User: The target is the HPt (histidine-containing phosphotransfer) domain-containing protein from Treponema.

Target sequence: MSEIFNKKIALEMVGDDSELLSILVQAFLSVEFSPEKLNELVLSKKNAQAASYVHRVKGAARQLAMEKLAQTGQKLEDVLREKNTGEVQKLQKLIDDFCECYAESLKTIQKEAG

Starting antibody Fv, with each chain numbered sequentially (H: heavy, L: light, target residues unprefixed): VH: QVQLQESGPGLVKPSETLSLTCTVSGFTKERFQDHWVRQAPGKGLEWLGVIRSNGDIEYNTPFTSRLTISVDTSKNQFSLKLSSVTAADTAVYYCARPSKPGRFHWGQGTLVTVSS VL: EIVLTQSPDFQSVTPKEKVTITCRASQSVAKALHWYQQKPDQSPKLLIKHATELMSGIPSRFSGSGSGTDFTLTINSLEAEDAATYYCQQIIEFPFTFGQGTKLEIK

This is the structural model for those sequences.
Amino acid sequence: MSEIFNKKIALEMVGDDSELLSILVQAFLSVEFSPEKLNELVLSKKNAQAASYVHRVKGAARQLAMEKLAQTGQKLEDVLREKNTGEVQKLQKLIDDFCECYAESLKTIQKEAG
Amino acid sequence: QVQLQESGPGLVKPSETLSLTCTVSGFTKERFQDHWVRQAPGKGLEWLGVIRSNGDIEYNTPFTSRLTISVDTSKNQFSLKLSSVTAADTAVYYCARPSKPGRFHWGQGTLVTVSS
Amino acid sequence: EIVLTQSPDFQSVTPKEKVTITCRASQSVAKALHWYQQKPDQSPKLLIKHATELMSGIPSRFSGSGSGTDFTLTINSLEAEDAATYYCQQIIEFPFTFGQGTKLEIK
Repeated sequence: MSEIFNKKIALEMVGDDSELLSILVQAFLSVEFSPEKLNELVLSKKNAQAASYVHRVKGAARQLAMEKLAQTGQKLEDVLREKNTGEVQKLQKLIDDFCECYAESLKTIQKEAG
Repeated sequence: QVQLQESGPGLVKPSETLSLTCTVSGFTKERFQDHWVRQAPGKGLEWLGVIRSNGDIEYNTPFTSRLTISVDTSKNQFSLKLSSVTAADTAVYYCARPSKPGRFHWGQGTLVTVSS
Repeated sequence: EIVLTQSPDFQSVTPKEKVTITCRASQSVAKALHWYQQKPDQSPKLLIKHATELMSGIPSRFSGSGSGTDFTLTINSLEAEDAATYYCQQIIEFPFTFGQGTKLEIK
């Protein structure tokens, strides 16, 4: 259902600007996301920093039409930014889902963007 | 070849809703990003938001409570509604769409004055 | 959000002089930065895309440089027709943002 990454779709979204697409792909690859760092921030109760970390990945994903990664990132970010939500017990699953989706997305963009 | 044209009332009363439509003509695509930008008299450019063909919408933070952007793909139109306007919302409003070769195509702009 | 700060806000310049306008981003935008020229009562006109790429039909006296956070628009040998307001814009992430503008006037 939600898109992982498709180069043709991403290119069309930016008006067929292949140079901009390349810049955005390199920006995504340059976000050196680490599941270990995300988990460390959460374990250290630095939820605002964790949310900002997820936000950077999510923002890059949206520009590239990486719908699945952006959606999983948004869900995780929303929980990390909420002090009084009832969703805290779902936090670890959201982290795991996001990290798994990131790994899949990274593999796909490296294969398709070549 | 792509052309964008803003239309709507040039005068809006305070506290009412400003409503504009951008009509896209020429060669159109299934996938797009459609942007609204405004410029108050004597001031700089201010990005308002974007709607994309996949349904994603992003608003600039100050406008999230008052701004609605929508698209009607059957008419090749996208629209802006800004509620509860004040004199501070007086501006030239531009619509824009990225297109080949890697540039935004801008409409000519339409002045909207908020005055009683 | 990414703040773009231009310098100077205003400059009065003699024809034939070299003009340099800077744009500083609050975080890296790589090369995803555009330069626009806007004359009174007109839509903005794209001069340079991707920080350094001169658009077709723009005079060669215009050039752009930079990457990351520090960018420069240069006008070599200013012409009277170059009197305008110049804006930088980042397009690496939403919300897209513009610099506050640099107004050039001819003496």

Expert: All structures and effects on binding discussed here are a model's predictions, presumably reasonable but not measured.

User: What does H:Phe32Leu do in CDR-H1?

Expert: It is predicted to be deleterious. H:Phe32 only grazes Met13, yet with leucine the model cannot place the antibody reliably. So faint a contact does not explain the loss, though the ring may support the loop's shape. The starting design remains the current lead.

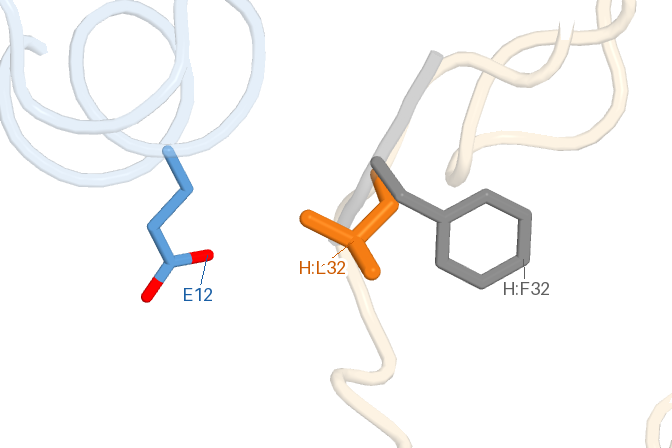
H:Phe32Leu near Glu12, with the old side chain gray, the new one orange and target residues blue. These views use one predicted model apiece and draw its polar contacts as dashes; some don't hold up in repeat predictions, and the text doesn't count them.

User: And H:Ser99Leu in CDR-H3?

Expert: The edit is predicted to be neutral and is not kept. Serine brushes Gly15, while leucine finds no lasting partner. Nearby, H:Pro101 gains packing against Asp16 and the H:Gly102 backbone hydrogen-bonds to Asp17, without a net benefit.

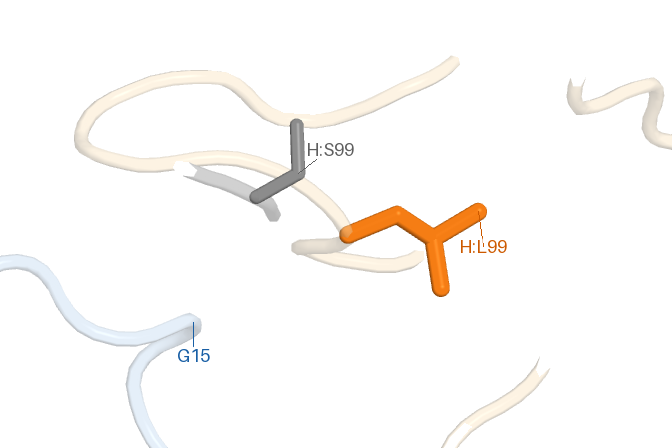
H:Ser99Leu beside the target's Gly15.

User: What about H:Arg52Gly in CDR-H2 together with L:Ala32Phe in CDR-L1?

Expert: The pair is strongly disfavored by the calculation and is dropped. H:Arg52 lies against Met13 and hydrogen-bonds to the Arg62 backbone, while L:Ala32 lightly touches Leu20 and Ile23. The edited antibody has no dependable pose. Glycine may remove useful packing, or phenylalanine may crowd the target helix, but this round cannot separate the two.

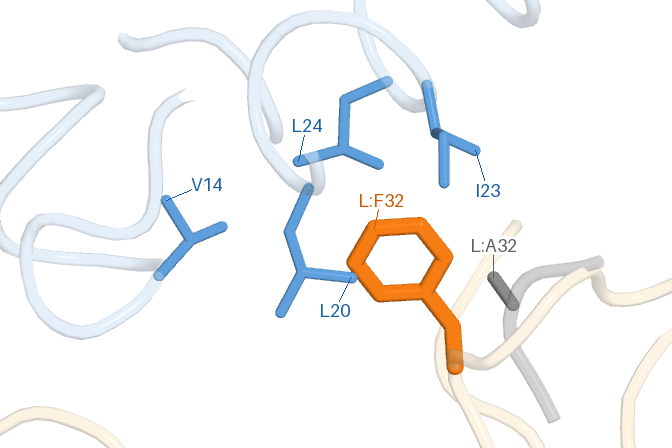
L:Ala32Phe with Val14, Leu20, Ile23 and Leu24.

User: How does H:Asn54Tyr fare in CDR-H2?

Expert: It is expected to leave affinity about the same, so asparagine stays. Both residues rest against Met13, and tyrosine replaces a hydrogen bond to Glu67 with packing against it. That appears to be an even trade.

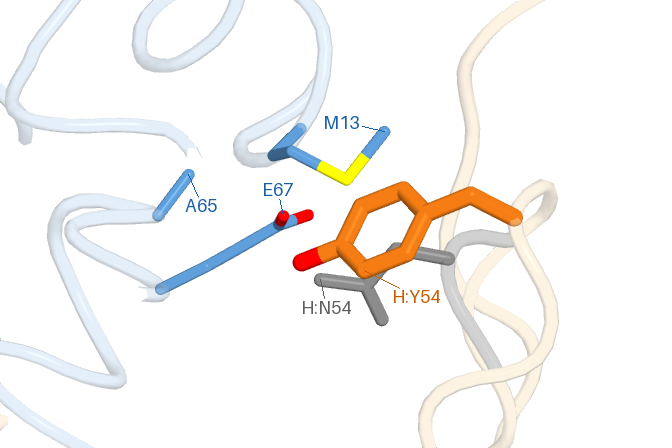
H:Asn54Tyr with Met13, Ala65 and Glu67.

User: What happens with H:Gln33His in CDR-H1?

Expert: It gives a predicted loss. Histidine keeps glutamine's hydrogen bond to the Met13 backbone and adds packing there. Elsewhere, contacts form with Arg62 and Leu24, but H:Arg31 leaves Ile9 and H:Asn54 loses its hydrogen bond to Glu67. The rigid ring may shift how the loops sit, and the current lead stands.

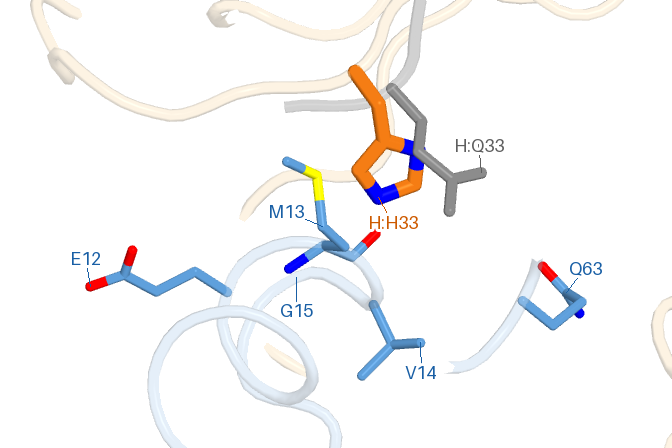
H:Gln33His among Glu12, Met13, Val14, Gly15 and Gln63.

User: Suppose H:Lys29Leu in CDR-H1 is combined with H:Pro98Gln in CDR-H3?

Expert: That design is less likely to bind, by the model, and neither edit is kept. Leucine gives up lysine's salt bridge to Asp16 without finding a steady contact. Glutamine, like proline, only skims Val14 and Gly15, and it also brushes Asp17. Other residues gain contacts with Met13 and Asp17, but the Ile9 packing and Glu67 hydrogen bond disappear again. Neither edit can be blamed alone.

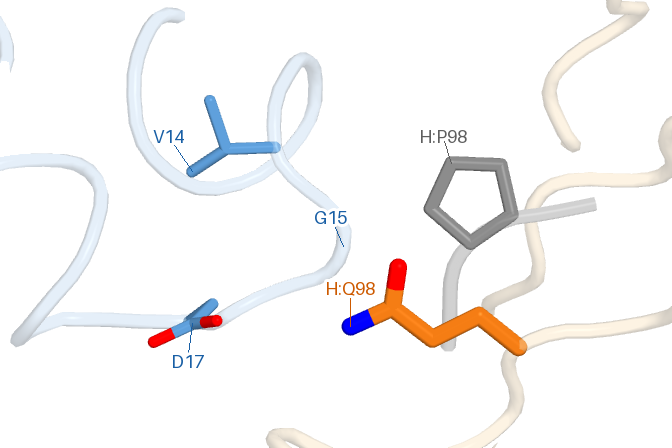
H:Pro98Gln near Val14, Gly15 and Asp17.

User: What does H:Gln33Leu do?

Expert: It is expected to reduce affinity and is set aside. Leucine's side chain cannot hydrogen-bond to the Met13 backbone and hardly reaches that residue. A new hydrogen bond from L:Gln27 to Arg56 apparently does not compensate.

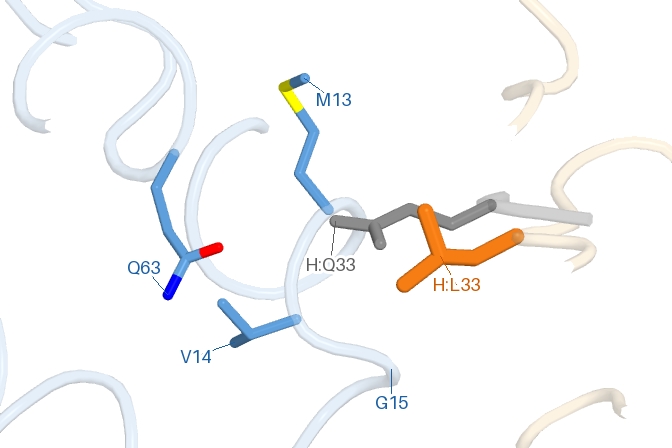
H:Gln33Leu with Met13, Val14, Gly15 and Gln63.

User: And H:Gln33Met?

Expert: The calculation disfavors it, so glutamine stays. Methionine swaps the hydrogen bond for packing against Met13. Meanwhile L:Ile92 reaches Leu24, and H:Asp56 comes close to the similarly charged Glu67. Taken with histidine and leucine, this suggests that the position needs both glutamine's hydrogen bonding and its slender shape.

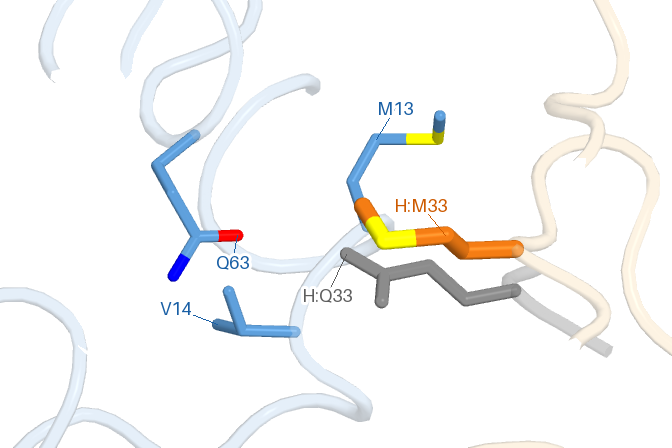
H:Gln33Met beside Met13, Val14 and Gln63.

User: How about L:Ala32Val in CDR-L1?

Expert: This is a predicted loss, and alanine stays. Valine presses against Ile23, where alanine only grazes Leu20 and Ile23, and the H:Gly102 backbone gains a hydrogen bond to Asp17. Those added contacts do not explain the result, but a branched side chain may be too wide here.

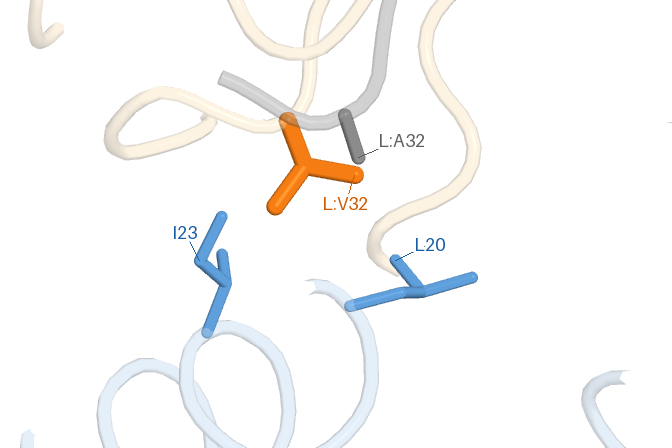
L:Ala32Val facing Leu20 and Ile23.

User: What comes of H:Lys29Gly in CDR-H1?

Expert: It is predicted to be beneficial and becomes the current lead. The salt bridge to Asp16 goes, as does the one between H:Arg31 and Glu12, and glycine itself scarcely meets Glu12. In exchange, the backbones of H:Glu30 and H:Arg31 hydrogen-bond to Glu12, and H:Pro98 settles against Val14. Glycine's flexibility plausibly lets the loop turn its backbone toward the target helix.

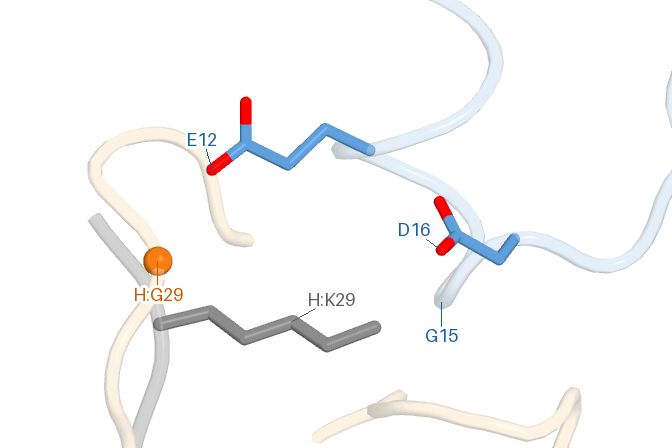
H:Lys29Gly with Glu12, Gly15 and Asp16.

User: What is the effect of L:Ala32Trp?

Expert: A large predicted loss, leaving the current lead unchanged. Alanine's light contact with Leu20 and Ile23 gives way to a complex the model cannot settle. Together with valine, this suggests there is little room against that helix, which also fits the round containing phenylalanine.

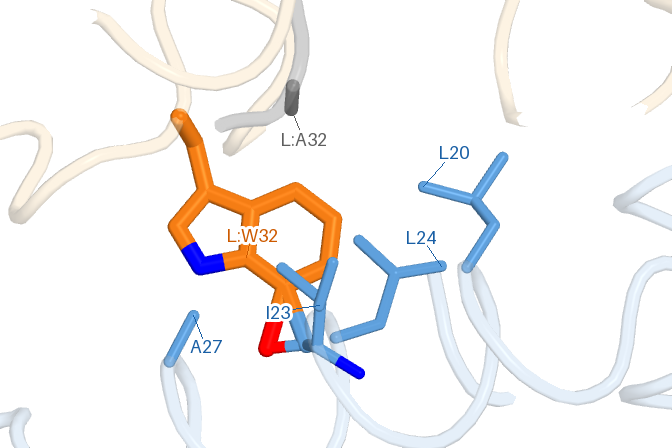
L:Ala32Trp near Leu20, Ile23, Leu24 and Ala27.

User: And L:Ala30Leu, in the same loop?

Expert: It is favored by the calculation and joins the current lead. Alanine only just reaches Ile23, whereas leucine lies across Ile23, Gln26 and Ala27. The longer hydrophobic side chain probably covers helix surface that alanine leaves exposed.

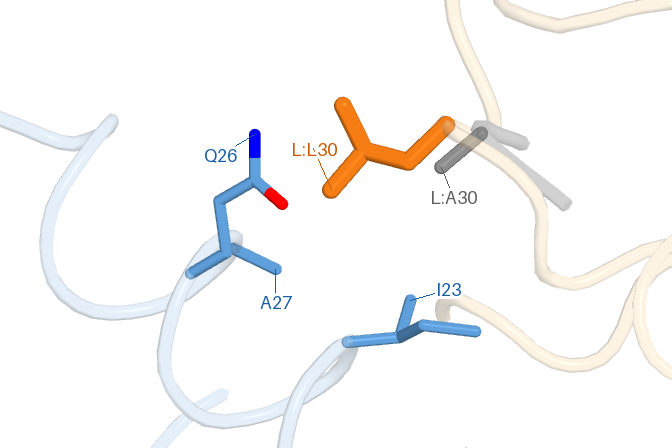
L:Ala30Leu alongside Ile23, Gln26 and Ala27.

User: How does H:Arg31Tyr do in CDR-H1?

Expert: The prediction is neutral, so arginine stays. Tyrosine loses the packing with Met13 but preserves that with Ile9 and Glu12, along with the hydrogen bond from its own backbone to Glu12. These shared contacts seem to matter more than the positive charge.

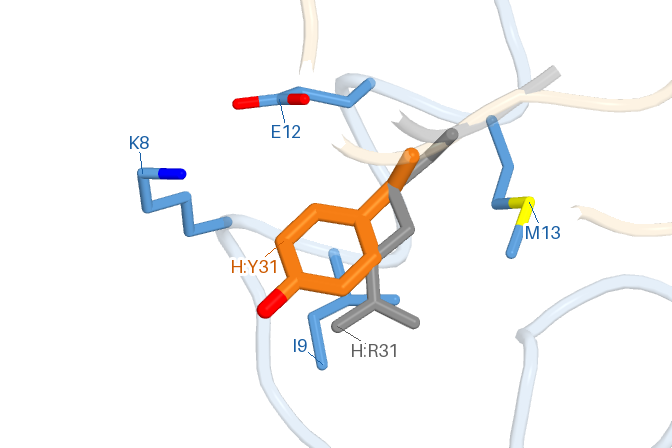
H:Arg31Tyr with Lys8, Ile9, Glu12 and Met13.

User: What about H:Arg52Phe in CDR-H2 with H:Phe104Ile in CDR-H3?

Expert: Together they are expected to enhance affinity, and both enter the current lead. H:Phe52 keeps the Met13 contact and lies against Arg62 instead of hydrogen-bonding to its backbone. Neither residue at heavy position 104 touches the target steadily. H:Glu58 gains a salt bridge to Lys58, while L:Phe94 meets Gly59 and hydrogen-bonds through its backbone to His55. An uncharged ring may suit Arg62 better than another arginine does, but an indirect effect of H:Ile104 cannot be excluded.

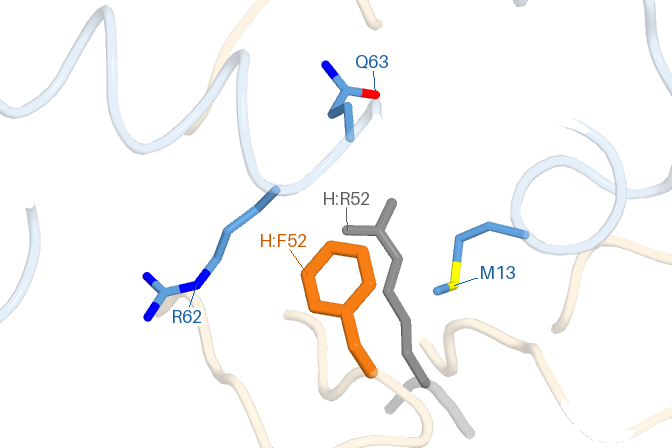
H:Arg52Phe with Met13, Arg62 and Gln63.

User: What does H:Glu58Tyr do in CDR-H2?

Expert: It is predicted to be deleterious, so glutamate stays. Tyrosine packs and hydrogen-bonds with His55 but forfeits the salt bridges to Lys58 and Arg62. The H:Asn54 packing against Glu67 and the L:Phe94 bond to His55 also go. This basic patch appears to prefer a negative partner.

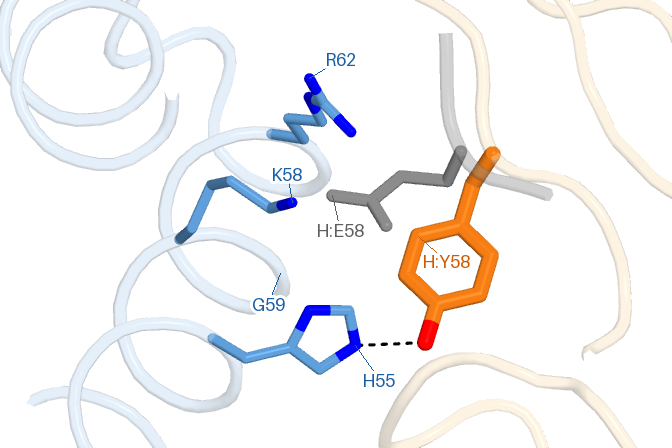
H:Glu58Tyr near the target's His55, Lys58, Gly59 and Arg62.

User: And L:Leu30Tyr?

Expert: By the model, it is about as likely to bind as the current lead, which keeps leucine. Tyrosine retains the packing with Ala27 but not with Ile23 or Gln26, so leucine's full footprint may not be essential.

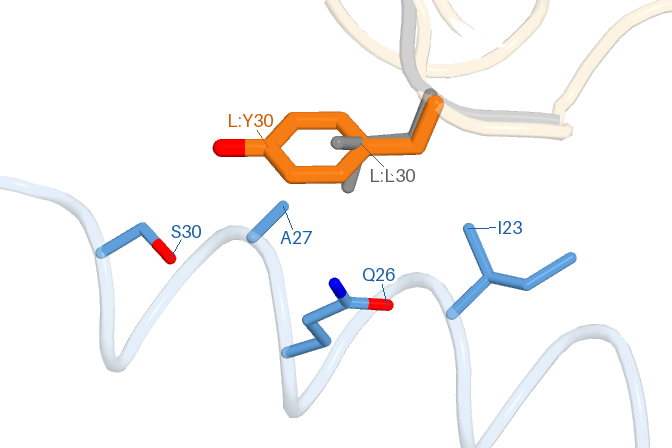
L:Leu30Tyr with the target's Ile23, Gln26, Ala27 and Ser30.

User: How does L:Leu30Trp fare with L:Glu93Gln in CDR-L3?

Expert: The pair is predicted to be neutral and is not carried forward. Tryptophan covers Gln26 and Ala27, exchanging Ile23 for the target's Ser30. Glutamine loses glutamate's salt bridge to Arg56 and only brushes Arg56 and Gln63. The two effects could each be small, or they could cancel.

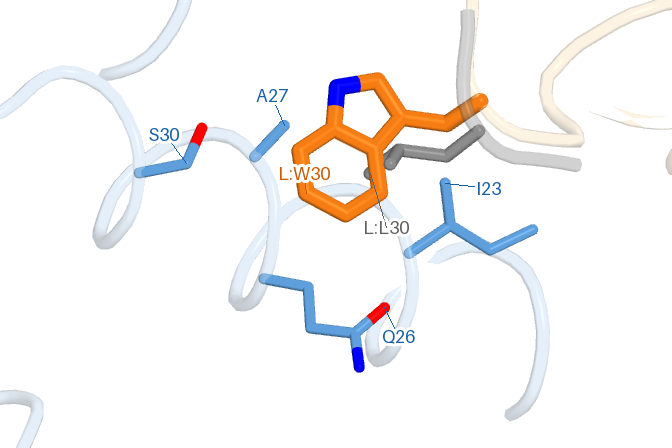
L:Leu30Trp with the target's Ile23, Gln26, Ala27 and Ser30.

User: Which design is best overall?

Expert: The one carrying H:Lys29Gly, H:Arg52Phe, H:Phe104Ile and L:Ala30Leu. It shows a large predicted gain over the start, and its interface is modelled with confidence.

Its sequence: VH: QVQLQESGPGLVKPSETLSLTCTVSGFTGERFQDHWVRQAPGKGLEWLGVIFSNGDIEYNTPFTSRLTISVDTSKNQFSLKLSSVTAADTAVYYCARPSKPGRIHWGQGTLVTVSS VL: EIVLTQSPDFQSVTPKEKVTITCRASQSVLKALHWYQQKPDQSPKLLIKHATELMSGIPSRFSGSGSGTDFTLTINSLEAEDAATYYCQQIIEFPFTFGQGTKLEIK

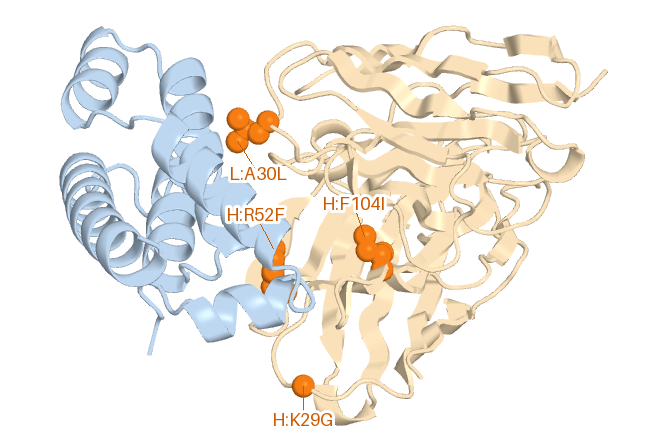
The whole final complex, with the target pale blue, the binder pale orange and side chains that differ from the start as orange spheres.

User: What does this target want from a binder?

Expert: Around Glu12 and Met13, the predictions favor backbone-mediated hydrogen bonds, with flexible H:Gly29 in the loop and H:Gln33 reaching the Met13 backbone. Heavy position 31 accepts arginine or tyrosine, and 54 accepts asparagine or tyrosine. Near Lys58 and Arg62, they favor acidic H:Glu58 and aromatic H:Phe52, the latter assessed only alongside H:Ile104.

On the light chain, they favor a side chain larger than alanine at position 30, reaching Ala27, and leucine is enough. L:Ile91, L:Ile92, L:Phe94 and L:Phe96 surround Gln63 in the model, and L:His50 hydrogen-bonds to Asp17, though no round tests them.

The predictions argue against replacing H:Gln33 with histidine or a hydrophobic residue, shrinking H:Phe32 to leucine, trading away the charge of H:Glu58 and, above all, adding bulk at L:Ala32.